Client: The target is large ribosomal subunit protein bL21 from a Candidatus Saccharibacteria bacterium: MKKAVIVSGGVQHLVAEGDVIEVNFVGDKKTIDFTPIMIVDGKESVLESKKLEAVRVSAKVLEQLQGDKVVALRYKAKKRVHTKRGHRQKLTKLQVTSIK

The starting antibody Fv, numbered sequentially along each chain, is: VH: QVQLVQSGAEVKKPGASVKVSCKASGYTGDLDFIHWVRQAPGQGLEWMGTILLDYDWANYAQKFQGRVSMTRDTSTSTVYMELSSLRYEDTAVYYCARYVLRYTGSQNRPISQGLAYWGQGTLVTVSS VL: QSVLTQPASVSGSPGQSITISCTGTSSDVGFYGSFSWYQQHPGKAPKLMIYEVSKRPSGVSSRFSGSKSGNTASLTISGLQAEDEADYYCFSMLKNLSAVFGGGTKLTVL

The predicted pose of the binder on its target:
């Protein structure tokens, strides 16, 4: 089975066609393409970076999600002041439709 | 459960080569990267390159391109780092470190993106 | 190719909080957005303390936390203890699955 390493929001994902993954918010798109950084296809097969420029990992957006609050960013950005609001991490749920 | 065991210390003359082994044991994921990192006396960590344990692929730091070669023996789950044309400044402790990138399909989540597992280090001394 | 810049040393007293910075000097740093931090005591192999900017592996004290703003990652150690005295390295993966370490920061507990 062909697999690809893609990067989204600074996180590496090893994915195959049909996989569902959660990534950081990618905007109001319905589809997204990635250029993989590595392809693993069969035994001992890894495609070279030159060949990867023509390869695309296509995914469709299944839904936009809100995750848990991101408290660390609040401490870094502000003085120590009580706040009534937290910030929620936006996530996007993708399904990989093809690796070609 | 995951362990990395390296070969013993070496003393080499300038101009020679050294080959350090790193045997990986324990559970393996879909992609096992073995990174090589060295540390000269009193200095910081220096990344040398990485090799996949189960696939024919390696990537070397530009500084070492042409002098370093990383190979593997999948039957023993062992990788090797060979550094040629040794100089006095190549005196260092050489570490292997393992990064496992698991398949994240269906309901599984990525396990870790860091170098979680380290060998004990191999001292290579270059002296005349 | 990318440089990760850390202060050469930091110091603190027991019970204090300290922060070690790690700043990338090129656009390649943070391309993956995945910073990690390693603790090293003399004569020992490095130990992973923080991965993916802010995640803590099992067995690492909650006194250690990580964050990022722009190209600067930070490691914060609260409730400083004598055993925290060590060298600390930031690390970033780059394009082509290459990588770089910062120059390291010596933490002294006074």
């Amino acid at each position: 089975m062909k697999k690809a390493v893609i990067v989204s929001g600074g996180v590496q994902h090893l994915v195959a066609e049909g996989d569902v993954i959660e990534v950081n918010f990618v905007g109001d798109k319905k589809t997204i393409d990635f250029t993989p950084i590595m392809i693993v296809d069969g035994k001992e097969s890894v495609l070279e970076s030159k060949k990867l420029e023509a390869v695309r990992v296509s995914a469709k957006v299944l839904e936009q999600l809100q995750g848990d609050k991101v408290v660390a960013l609040r401490y870094k950005a502000k003085k120590r002041v009580h706040t009534k609001r937290g910030h929620r991490q936006k996530l996007t749920k993708l399904q990989v439709t093809s690796i070609k | 459960q995951v362990q990395l065991v390296q070969s013993g210390a070496e003393v080499k003359k300038p101009g020679a080569s050294v080959k350090v082994s790193c045997k990986a044991s324990g559970y393996t994921g879909d992609l096992d990267f073995i990174h090589w990192v060295r540390q000269a006396p009193g200095q910081g960590l220096e990344w040398m390159g990485t090799i996949l344990l189960d696939y024919d692929w390696a990537n070397y730091a530009q500084k070492f391109q042409g002098r370093v070669s990383m190979t593997r023996d999948t039957s023993t789950s062992t990788v090797y780092m060979e550094l040629s044309s040794l100089r006095y400044e190549d005196t260092a402790v050489y570490y292997c470190a393992r990064y496992v990138l698991r398949y994240t399909g269906s309901q599984n989540r990525p396990i870790s993106q860091g170098l979680a597992y380290w060998g004990q280090g191999t001292l290579v001394t270059v002296s005349s | 190719q990318s440089v990760l810049t850390q202060p050469a040393s930091v110091s603190g007293s027991p019970g204090q909080s300290i922060t070690i910075s790690c700043t990338g000097t090129s656009s390649d740093v943070g391309f993956y957005g995945s910073f990690s931090w390693y603790q090293q005591h003399p004569g020992k192999a490095p130990k992973l303390m923080i991965y993916e900017v802010s995640k803590r592996p099992s067995g690492v004290s909650s006194r250690f936390s990580g964050s990022k703003s722009g190209n600067t990652a930070s490691l914060t150690i609260s409730g400083l203890q004598a055993e925290d005295e060590a060298d600390y390295y930031c690390f970033s993966m780059l394009k082509n699955l290459s990588a770089v370490f910062g120059g390291g920061t010596k933490l002294t507990v006074l």

Consultant: All structures and binding effects discussed here are inferred by computation, not measured.

Client: The first step changes light-chain Leu97 to Ile. This CDR-L3 leucine rests against target Ile37.

Consultant: Predicted affinity is about the same, so the starting antibody remains the working design. Isoleucine keeps the Ile37 contact and reaches target Met38; either hydrophobic shape seems acceptable in this pose.

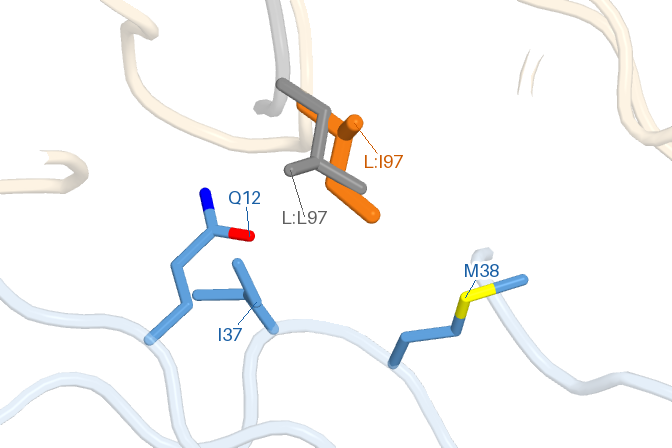
Light-chain Leu97 to Ile near target Gln12, Ile37 and Met38, with the old side chain gray, the new one orange and target residues blue. In every panel, a dashed line is a polar contact in that particular model; the description keeps to bonds found in a majority of the models.

Client: What about heavy-chain Leu31 to Arg, in CDR-H1? The leucine packs against target Leu14 and Val40.

Consultant: The calculation disfavors it and finds no reliable binding arrangement. A long, charged side chain probably suits these nonpolar neighbors poorly, so leucine stays.

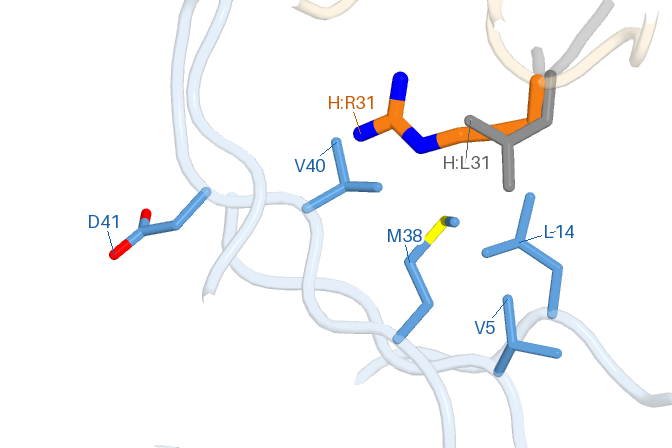
Heavy-chain Leu31 to Arg, overlaid on the earlier pose, near target Leu14, Met38 and Val40.

Client: Next come heavy-chain Asp54 to Glu, Trp57 to Ile, Tyr99 to Ser and Arg102 to Lys. Asp54 has no stable contact. On the target, Trp57 covers Met38 and Val46, Tyr99 hydrogen-bonds to Gln12, and Arg102 grazes Leu14.

Consultant: Predicted affinity is lower, and the set is dropped. The placement is uncertain. Shrinking the aromatic residues could cost both packing and a hydrogen bond, but their effects cannot be separated.

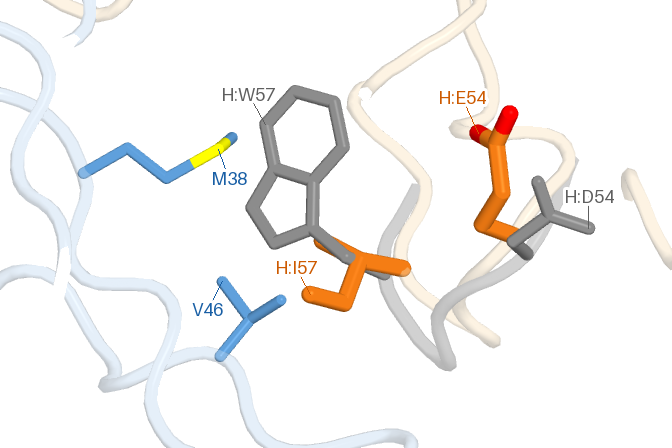
Heavy-chain Trp57 to Ile and Asp54 to Glu, overlaid on the earlier pose, with target Met38 and Val46.

Client: And heavy-chain Tyr99 to Phe alone, at the CDR-H3 position bonded to target Gln12?

Consultant: This is disfavored by the calculation, with no dependable pose, and tyrosine stays. Phenylalanine keeps the ring but lacks the hydroxyl, which suggests that the hydrogen bond matters.

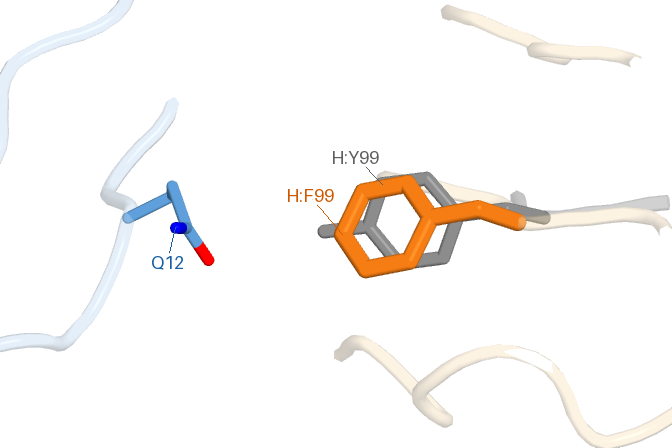
Heavy-chain Tyr99 to Phe beside target Gln12.

Client: How does light-chain Phe31 to Arg fare? This CDR-L1 residue only brushes target Gly10.

Consultant: Predicted affinity is much higher, and this becomes the working design. The arginine itself merely skims target Val7. Elsewhere, heavy-chain Tyr99 packs against target Gln12, light-chain Tyr32 gains a backbone hydrogen bond to Gln12, and light-chain Glu52 meets target Val11, while some packing on target Val7 and Leu14 goes. The benefit may be indirect, through how the loops settle.

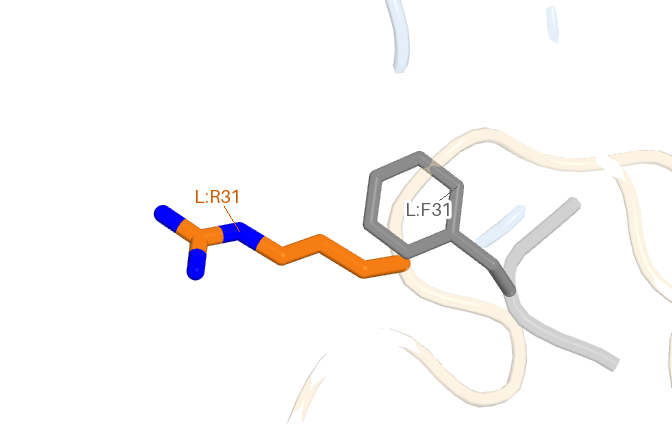
Light-chain Phe31 to Arg, with no target residue close enough to draw.

Client: Now take heavy-chain Asp30 to Ile and Tyr99 to Val, with light-chain Tyr32 to Phe and Asn96 to Arg. Both tyrosines bond to target Gln12; Asp30 lightly touches target Leu14, and Asn96 target Ser49.

Consultant: The calculation strongly disfavors the combination, which is discarded. No credible pose emerges. Losing the Tyr99 hydroxyl is a plausible contributor, given the phenylalanine result.

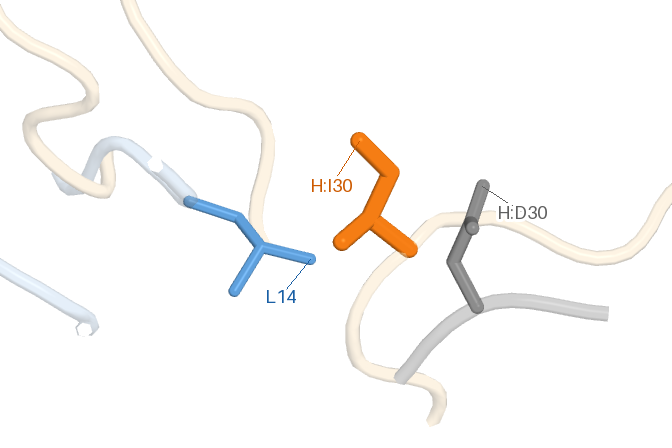
Heavy-chain Asp30 to Ile, overlaid on the earlier pose, beside target Leu14.

Client: What of heavy-chain Tyr103 to Arg and Thr104 to Ala, in CDR-H3? Tyr103 lies against target Lys3, Leu14, Val15, Ala16 and Asp19, hydrogen-bonding to Asp19. Thr104 currently has no consistent contact.

Consultant: The pair is favored by the calculation and joins the working design. The pose shifts: Arg103 forms a salt bridge with Asp19 and packs on Leu14, while Ala104 meets target Ile21. Heavy-chain Ile111 takes over from Pro110 against target His13. Charge pairing may compensate for the lost ring, though neither replacement is tested alone.

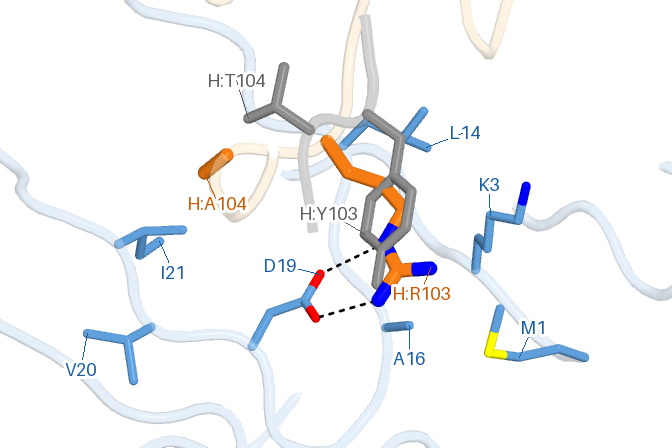
Heavy-chain Tyr103 to Arg and Thr104 to Ala among target residues including Leu14, Asp19 and Ile21.

Client: The next step combines heavy-chain Trp57 to Leu, Tyr99 to Gln and Arg102 to Val with light-chain Gly33 to Tyr. The heavy-chain residues contact target Met38 and Val46, Gln12, and marginally Leu14, respectively. Gly33 skirts target Val7, Gly10 and Gln12.

Consultant: Predicted affinity is far lower, so none is kept. The complex cannot be placed reliably. Glutamine may not reproduce tyrosine's bond, and a ring in place of glycine may crowd the target.

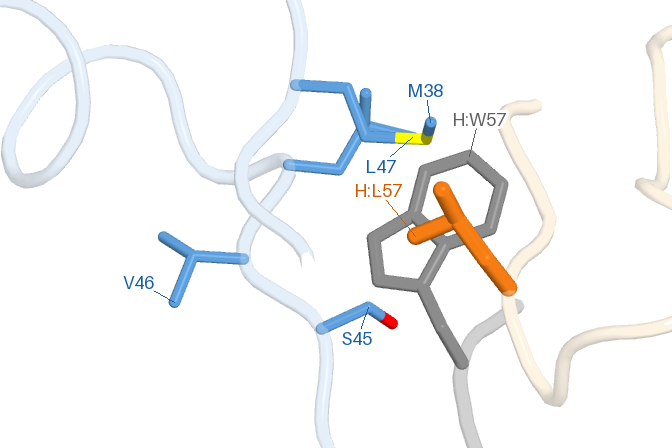
Heavy-chain Trp57 to Leu near target Met38, Ser45, Val46 and Leu47.

Client: What happens with only heavy-chain Arg102 to Ile, where arginine grazes target Leu14?

Consultant: Predicted affinity hardly moves, and the working design stands. Isoleucine is just as peripheral, so the charge seems dispensable. Light-chain Ser34 gains hydrogen bonding to target Gly10's backbone, while heavy-chain Ile111 leaves target His13.

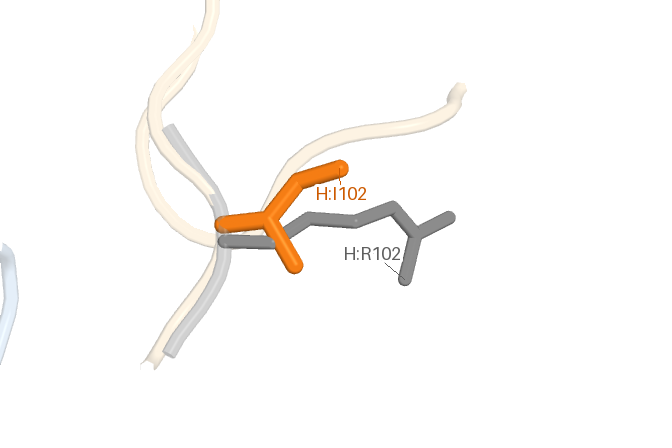
Heavy-chain Arg102 to Ile, with no target residue within drawing distance.

Client: Consider heavy-chain Ala104 to Tyr and Gly105 to Asp, plus light-chain Gly30 to Ala and Gly33 to Gln. Ala104 packs on target Ile21, and Gly105 has no regular partner. Both light-chain glycines brush target Gly10, with Gly33 also near Val7 and Gln12.

Consultant: These are disfavored by the calculation and left out. Tyr104 keeps Ile21 and bonds to target His13, and Gln33 packs on Gln12. However, heavy-chain Tyr99 loses its bond to Gln12 and Arg103 its salt bridge to target Asp19. The larger side chains may displace more valuable contacts than they add.

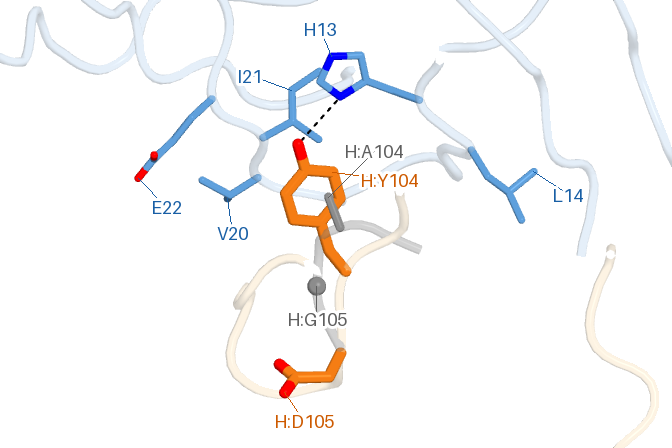
Heavy-chain Ala104 to Tyr and Gly105 to Asp near target His13, Leu14 and Ile21.

Client: And light-chain Gly30 to Asp by itself, from that faint contact with target Gly10?

Consultant: The calculation is essentially indifferent, so glycine stays. Aspartate finds no lasting partner. Gains elsewhere at target Gly10, Asp19 and Ile37 may offset lost packing at His13, Ile21 and Val40.

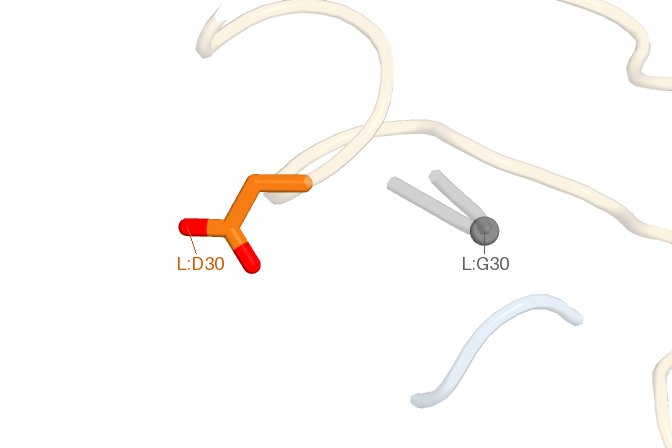
Light-chain Gly30 to Asp, with the old binder overlaid on the new pose and no target residue near enough to draw.

Client: Next are heavy-chain Asp30 to Trp, Tyr55 to Phe, Leu101 to Ile and Arg102 to Tyr. On the target, Asp30 packs on Leu14, Tyr55 on Val40, Gly42, Lys43 and Val46, and Leu101 on Val5; Arg102 skims Leu14.

Consultant: Predicted affinity is much lower, and the working design is unchanged. Without a trustworthy pose, contacts cannot explain this. Tryptophan's bulk or altered packing at 55 and 101 are possibilities.

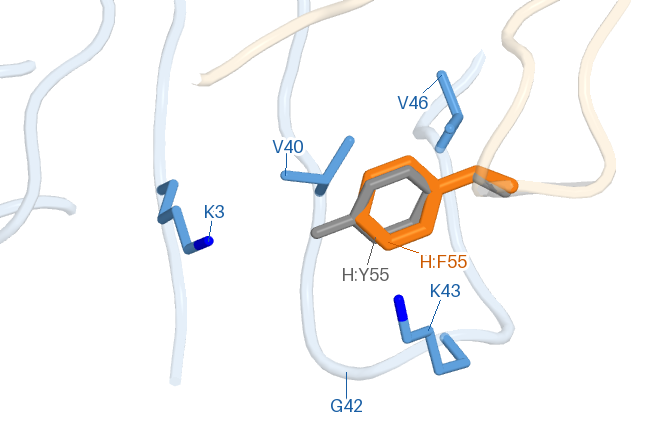
Heavy-chain Tyr55 to Phe, overlaid on the earlier pose, near target Val40, Gly42, Lys43 and Val46.

Client: What about heavy-chain Leu52 to Asp and Ile111 to Tyr, with light-chain Ser34 to Gln and Leu97 to Met? Their target partners are Met38 for Leu52, His13 for Ile111, loosely Gly10 and Gln12 for Ser34, and Ile37 and Met38 for Leu97.

Consultant: The calculation strongly disfavors this step, and it is set aside. Gln34 packs on Gly10 and Gln12, and Met97 on target Val5 and Met38. But Asp52 scarcely reaches Met38, Tyr111 loses His13, and light-chain Tyr32 loses its bond to Gln12. A carboxylate beside nonpolar methionine is one likely cost.

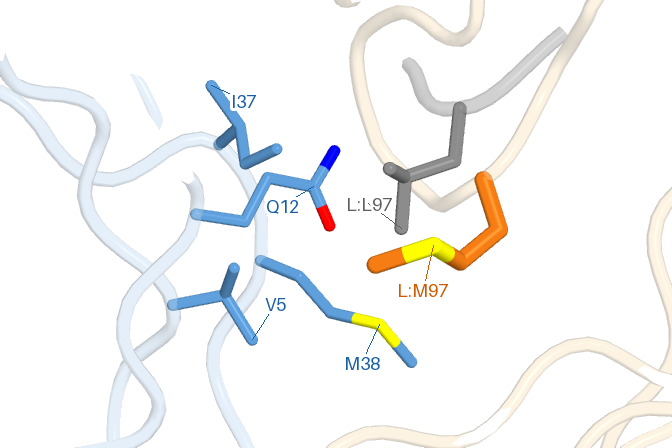
Light-chain Leu97 to Met near target Val5, Gln12, Ile37 and Met38.

Client: Then light-chain Ser34 to Ala and Asn96 to Pro? Ser34 brushes target Gly10 and Gln12, and Asn96 target Ser49.

Consultant: Predicted affinity is about level, and neither is adopted. The same slight contacts persist, suggesting that this pose asks little of either side chain. Heavy-chain Ile111 loses target His13.

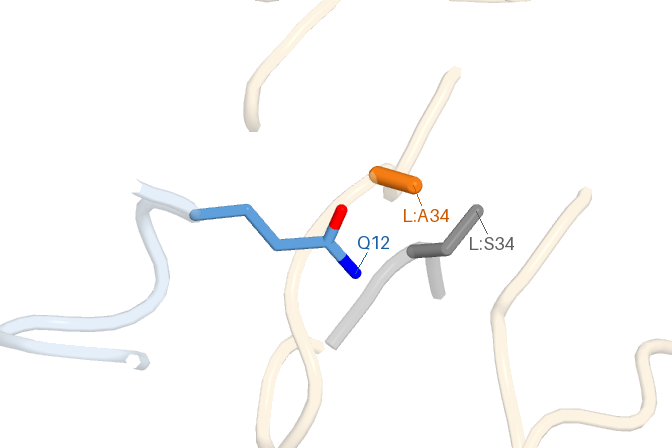
Light-chain Ser34 to Ala beside target Gln12.

Client: Now heavy-chain Trp57 to Lys, Arg102 to Tyr and Gln113 to Asn, with light-chain Tyr32 to Ser. Trp57 covers target Met38 and Val46, Arg102 grazes target Leu14, Gln113 has no firm contact, and Tyr32's backbone bonds to target Gln12.

Consultant: Predicted affinity is higher, making this the working design. The pose shifts. Lys57 hydrogen-bonds to target Ser45, including its backbone, and packs on target Leu47. Asn113 packs on Gln12 and bonds to its backbone, while Tyr102 and Ser32 touch the target only lightly. Heavy-chain Tyr55 gains a bond to target Gly42's backbone. The new hydrogen bonds may outweigh packing lost at target Leu14, Ile21 and Val40, but the credit belongs to the group.

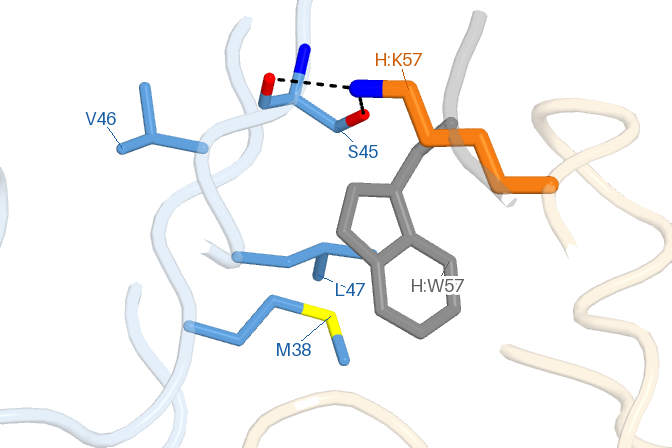
Heavy-chain Trp57 to Lys near target Met38, Ser45, Val46 and Leu47.

Client: Take heavy-chain Ala104 to Ser and Asn108 to Ser, with light-chain Ser34 to Ala and Asn96 to Pro. Ala104 now shares a backbone hydrogen bond with target Leu14, and Asn108 has no settled contact. Ser34 packs on target Gln12; Asn96 skims target Ile37 and Leu47.

Consultant: Predicted affinity is far lower, so these are dropped. Ser104 adds bonding to Leu14, Ala34 still meets Gln12, and Pro96 packs on Leu47. Yet heavy-chain Asn113 and light-chain Met93 lose their hydrogen bonds to Gln12, which may explain the fall. The light-chain pair was neutral earlier, but in another pose.

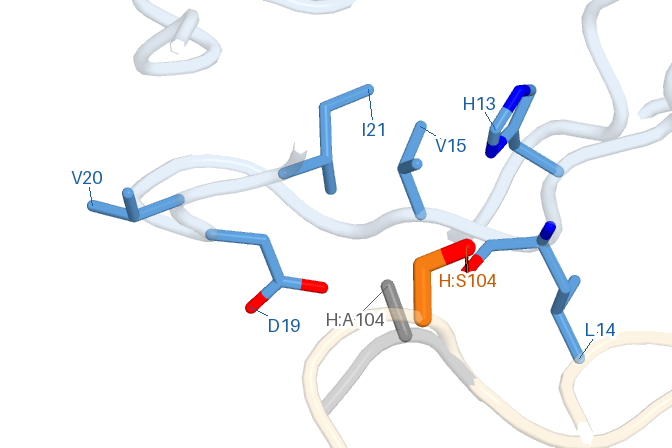
Heavy-chain Ala104 to Ser near target His13, Leu14 and Ile21.

Client: How does light-chain Leu97 to Ile fare here, with leucine now against target Leu47?

Consultant: This time it is disfavored by the calculation, and leucine stays. Isoleucine still packs on Leu47, so the contacts give no clear reason. Its branching may fit the shifted pose less well.

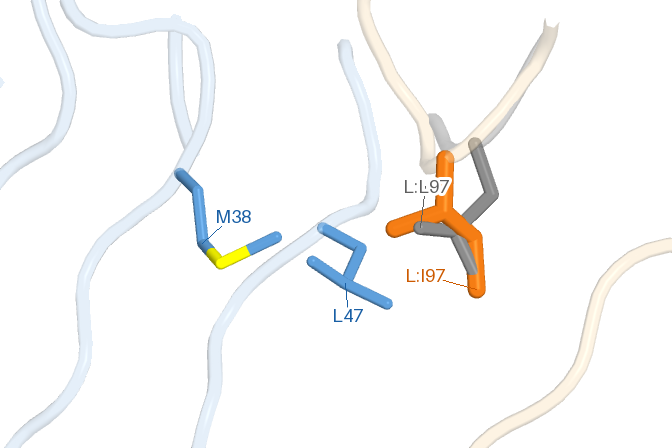
Light-chain Leu97 to Ile near target Met38 and Leu47.

Client: And heavy-chain Tyr99 to Leu and Asn113 to Leu, with light-chain Gly33 to Tyr and Glu52 to Val? Tyr99 and Asn113 bond to target Gln12. Gly33 brushes target Val7, Gly10 and Val11, and Glu52 packs on Val11.

Consultant: The calculation strongly disfavors them and yields no convincing pose, so they are not kept. Leucine side chains cannot hydrogen-bond to Gln12, and tyrosine may be too bulky at 33.

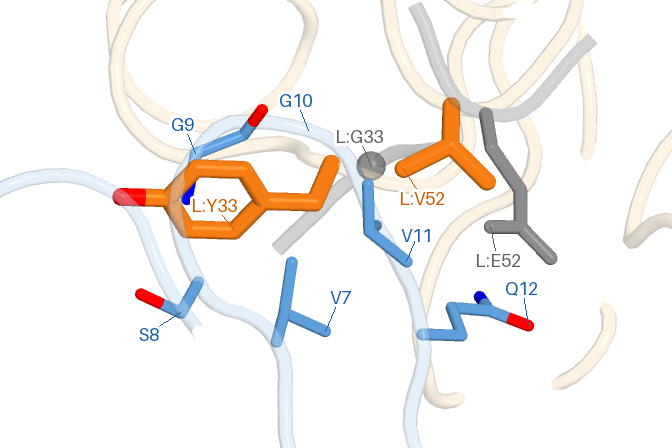
Light-chain Gly33 to Tyr and Glu52 to Val, overlaid on the earlier pose, along target Val7 through Gln12.

Client: Which design is best overall?

Consultant: The working design, which carries heavy-chain Trp57 to Lys, Arg102 to Tyr, Tyr103 to Arg, Thr104 to Ala and Gln113 to Asn, plus light-chain Phe31 to Arg and Tyr32 to Ser. Its predicted affinity is far higher than at the start, and its interface is confidently modelled.

Its sequence is: VH: QVQLVQSGAEVKKPGASVKVSCKASGYTGDLDFIHWVRQAPGQGLEWMGTILLDYDKANYAQKFQGRVSMTRDTSTSTVYMELSSLRYEDTAVYYCARYVLYRAGSQNRPISNGLAYWGQGTLVTVSS VL: QSVLTQPASVSGSPGQSITISCTGTSSDVGRSGSFSWYQQHPGKAPKLMIYEVSKRPSGVSSRFSGSKSGNTASLTISGLQAEDEADYYCFSMLKNLSAVFGGGTKLTVL

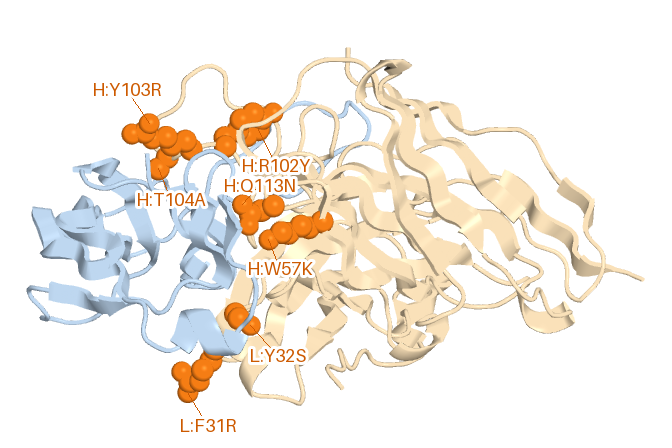
The final complex, with the target pale blue, the binder pale orange and side chains that differ from the start as orange spheres.

Client: What does this target want from a binder?

Consultant: The predictions favor hydrogen bonds around target Gln12, from heavy-chain Tyr99 and Asn113 and the light-chain Met93 backbone. They favor a positive partner for target Asp19 at heavy-chain 103, and hydrogen-bond donors at heavy-chain 55 and 57 for target Gly42 and Ser45. Backbone pairing joins heavy-chain Ala104 to target Leu14 and light-chain Phe35 to target Gly10.

Nonpolar packing completes the interface: heavy-chain Leu31 on target Leu14, Phe33 and Leu52 on target Met38, Leu101 on target Val5, and light-chain Leu97 on target Leu47. Arginine is favored over phenylalanine at light-chain 31, despite little direct contact.

The predictions argue against removing the heavy-chain Tyr99 hydroxyl or putting arginine at heavy-chain 31. Less certainly, since these come only in combinations, they disfavor a charge at heavy-chain 52 and bulk at light-chain 33. Above all, they disfavor new contacts that come at the expense of the bonds to target Gln12.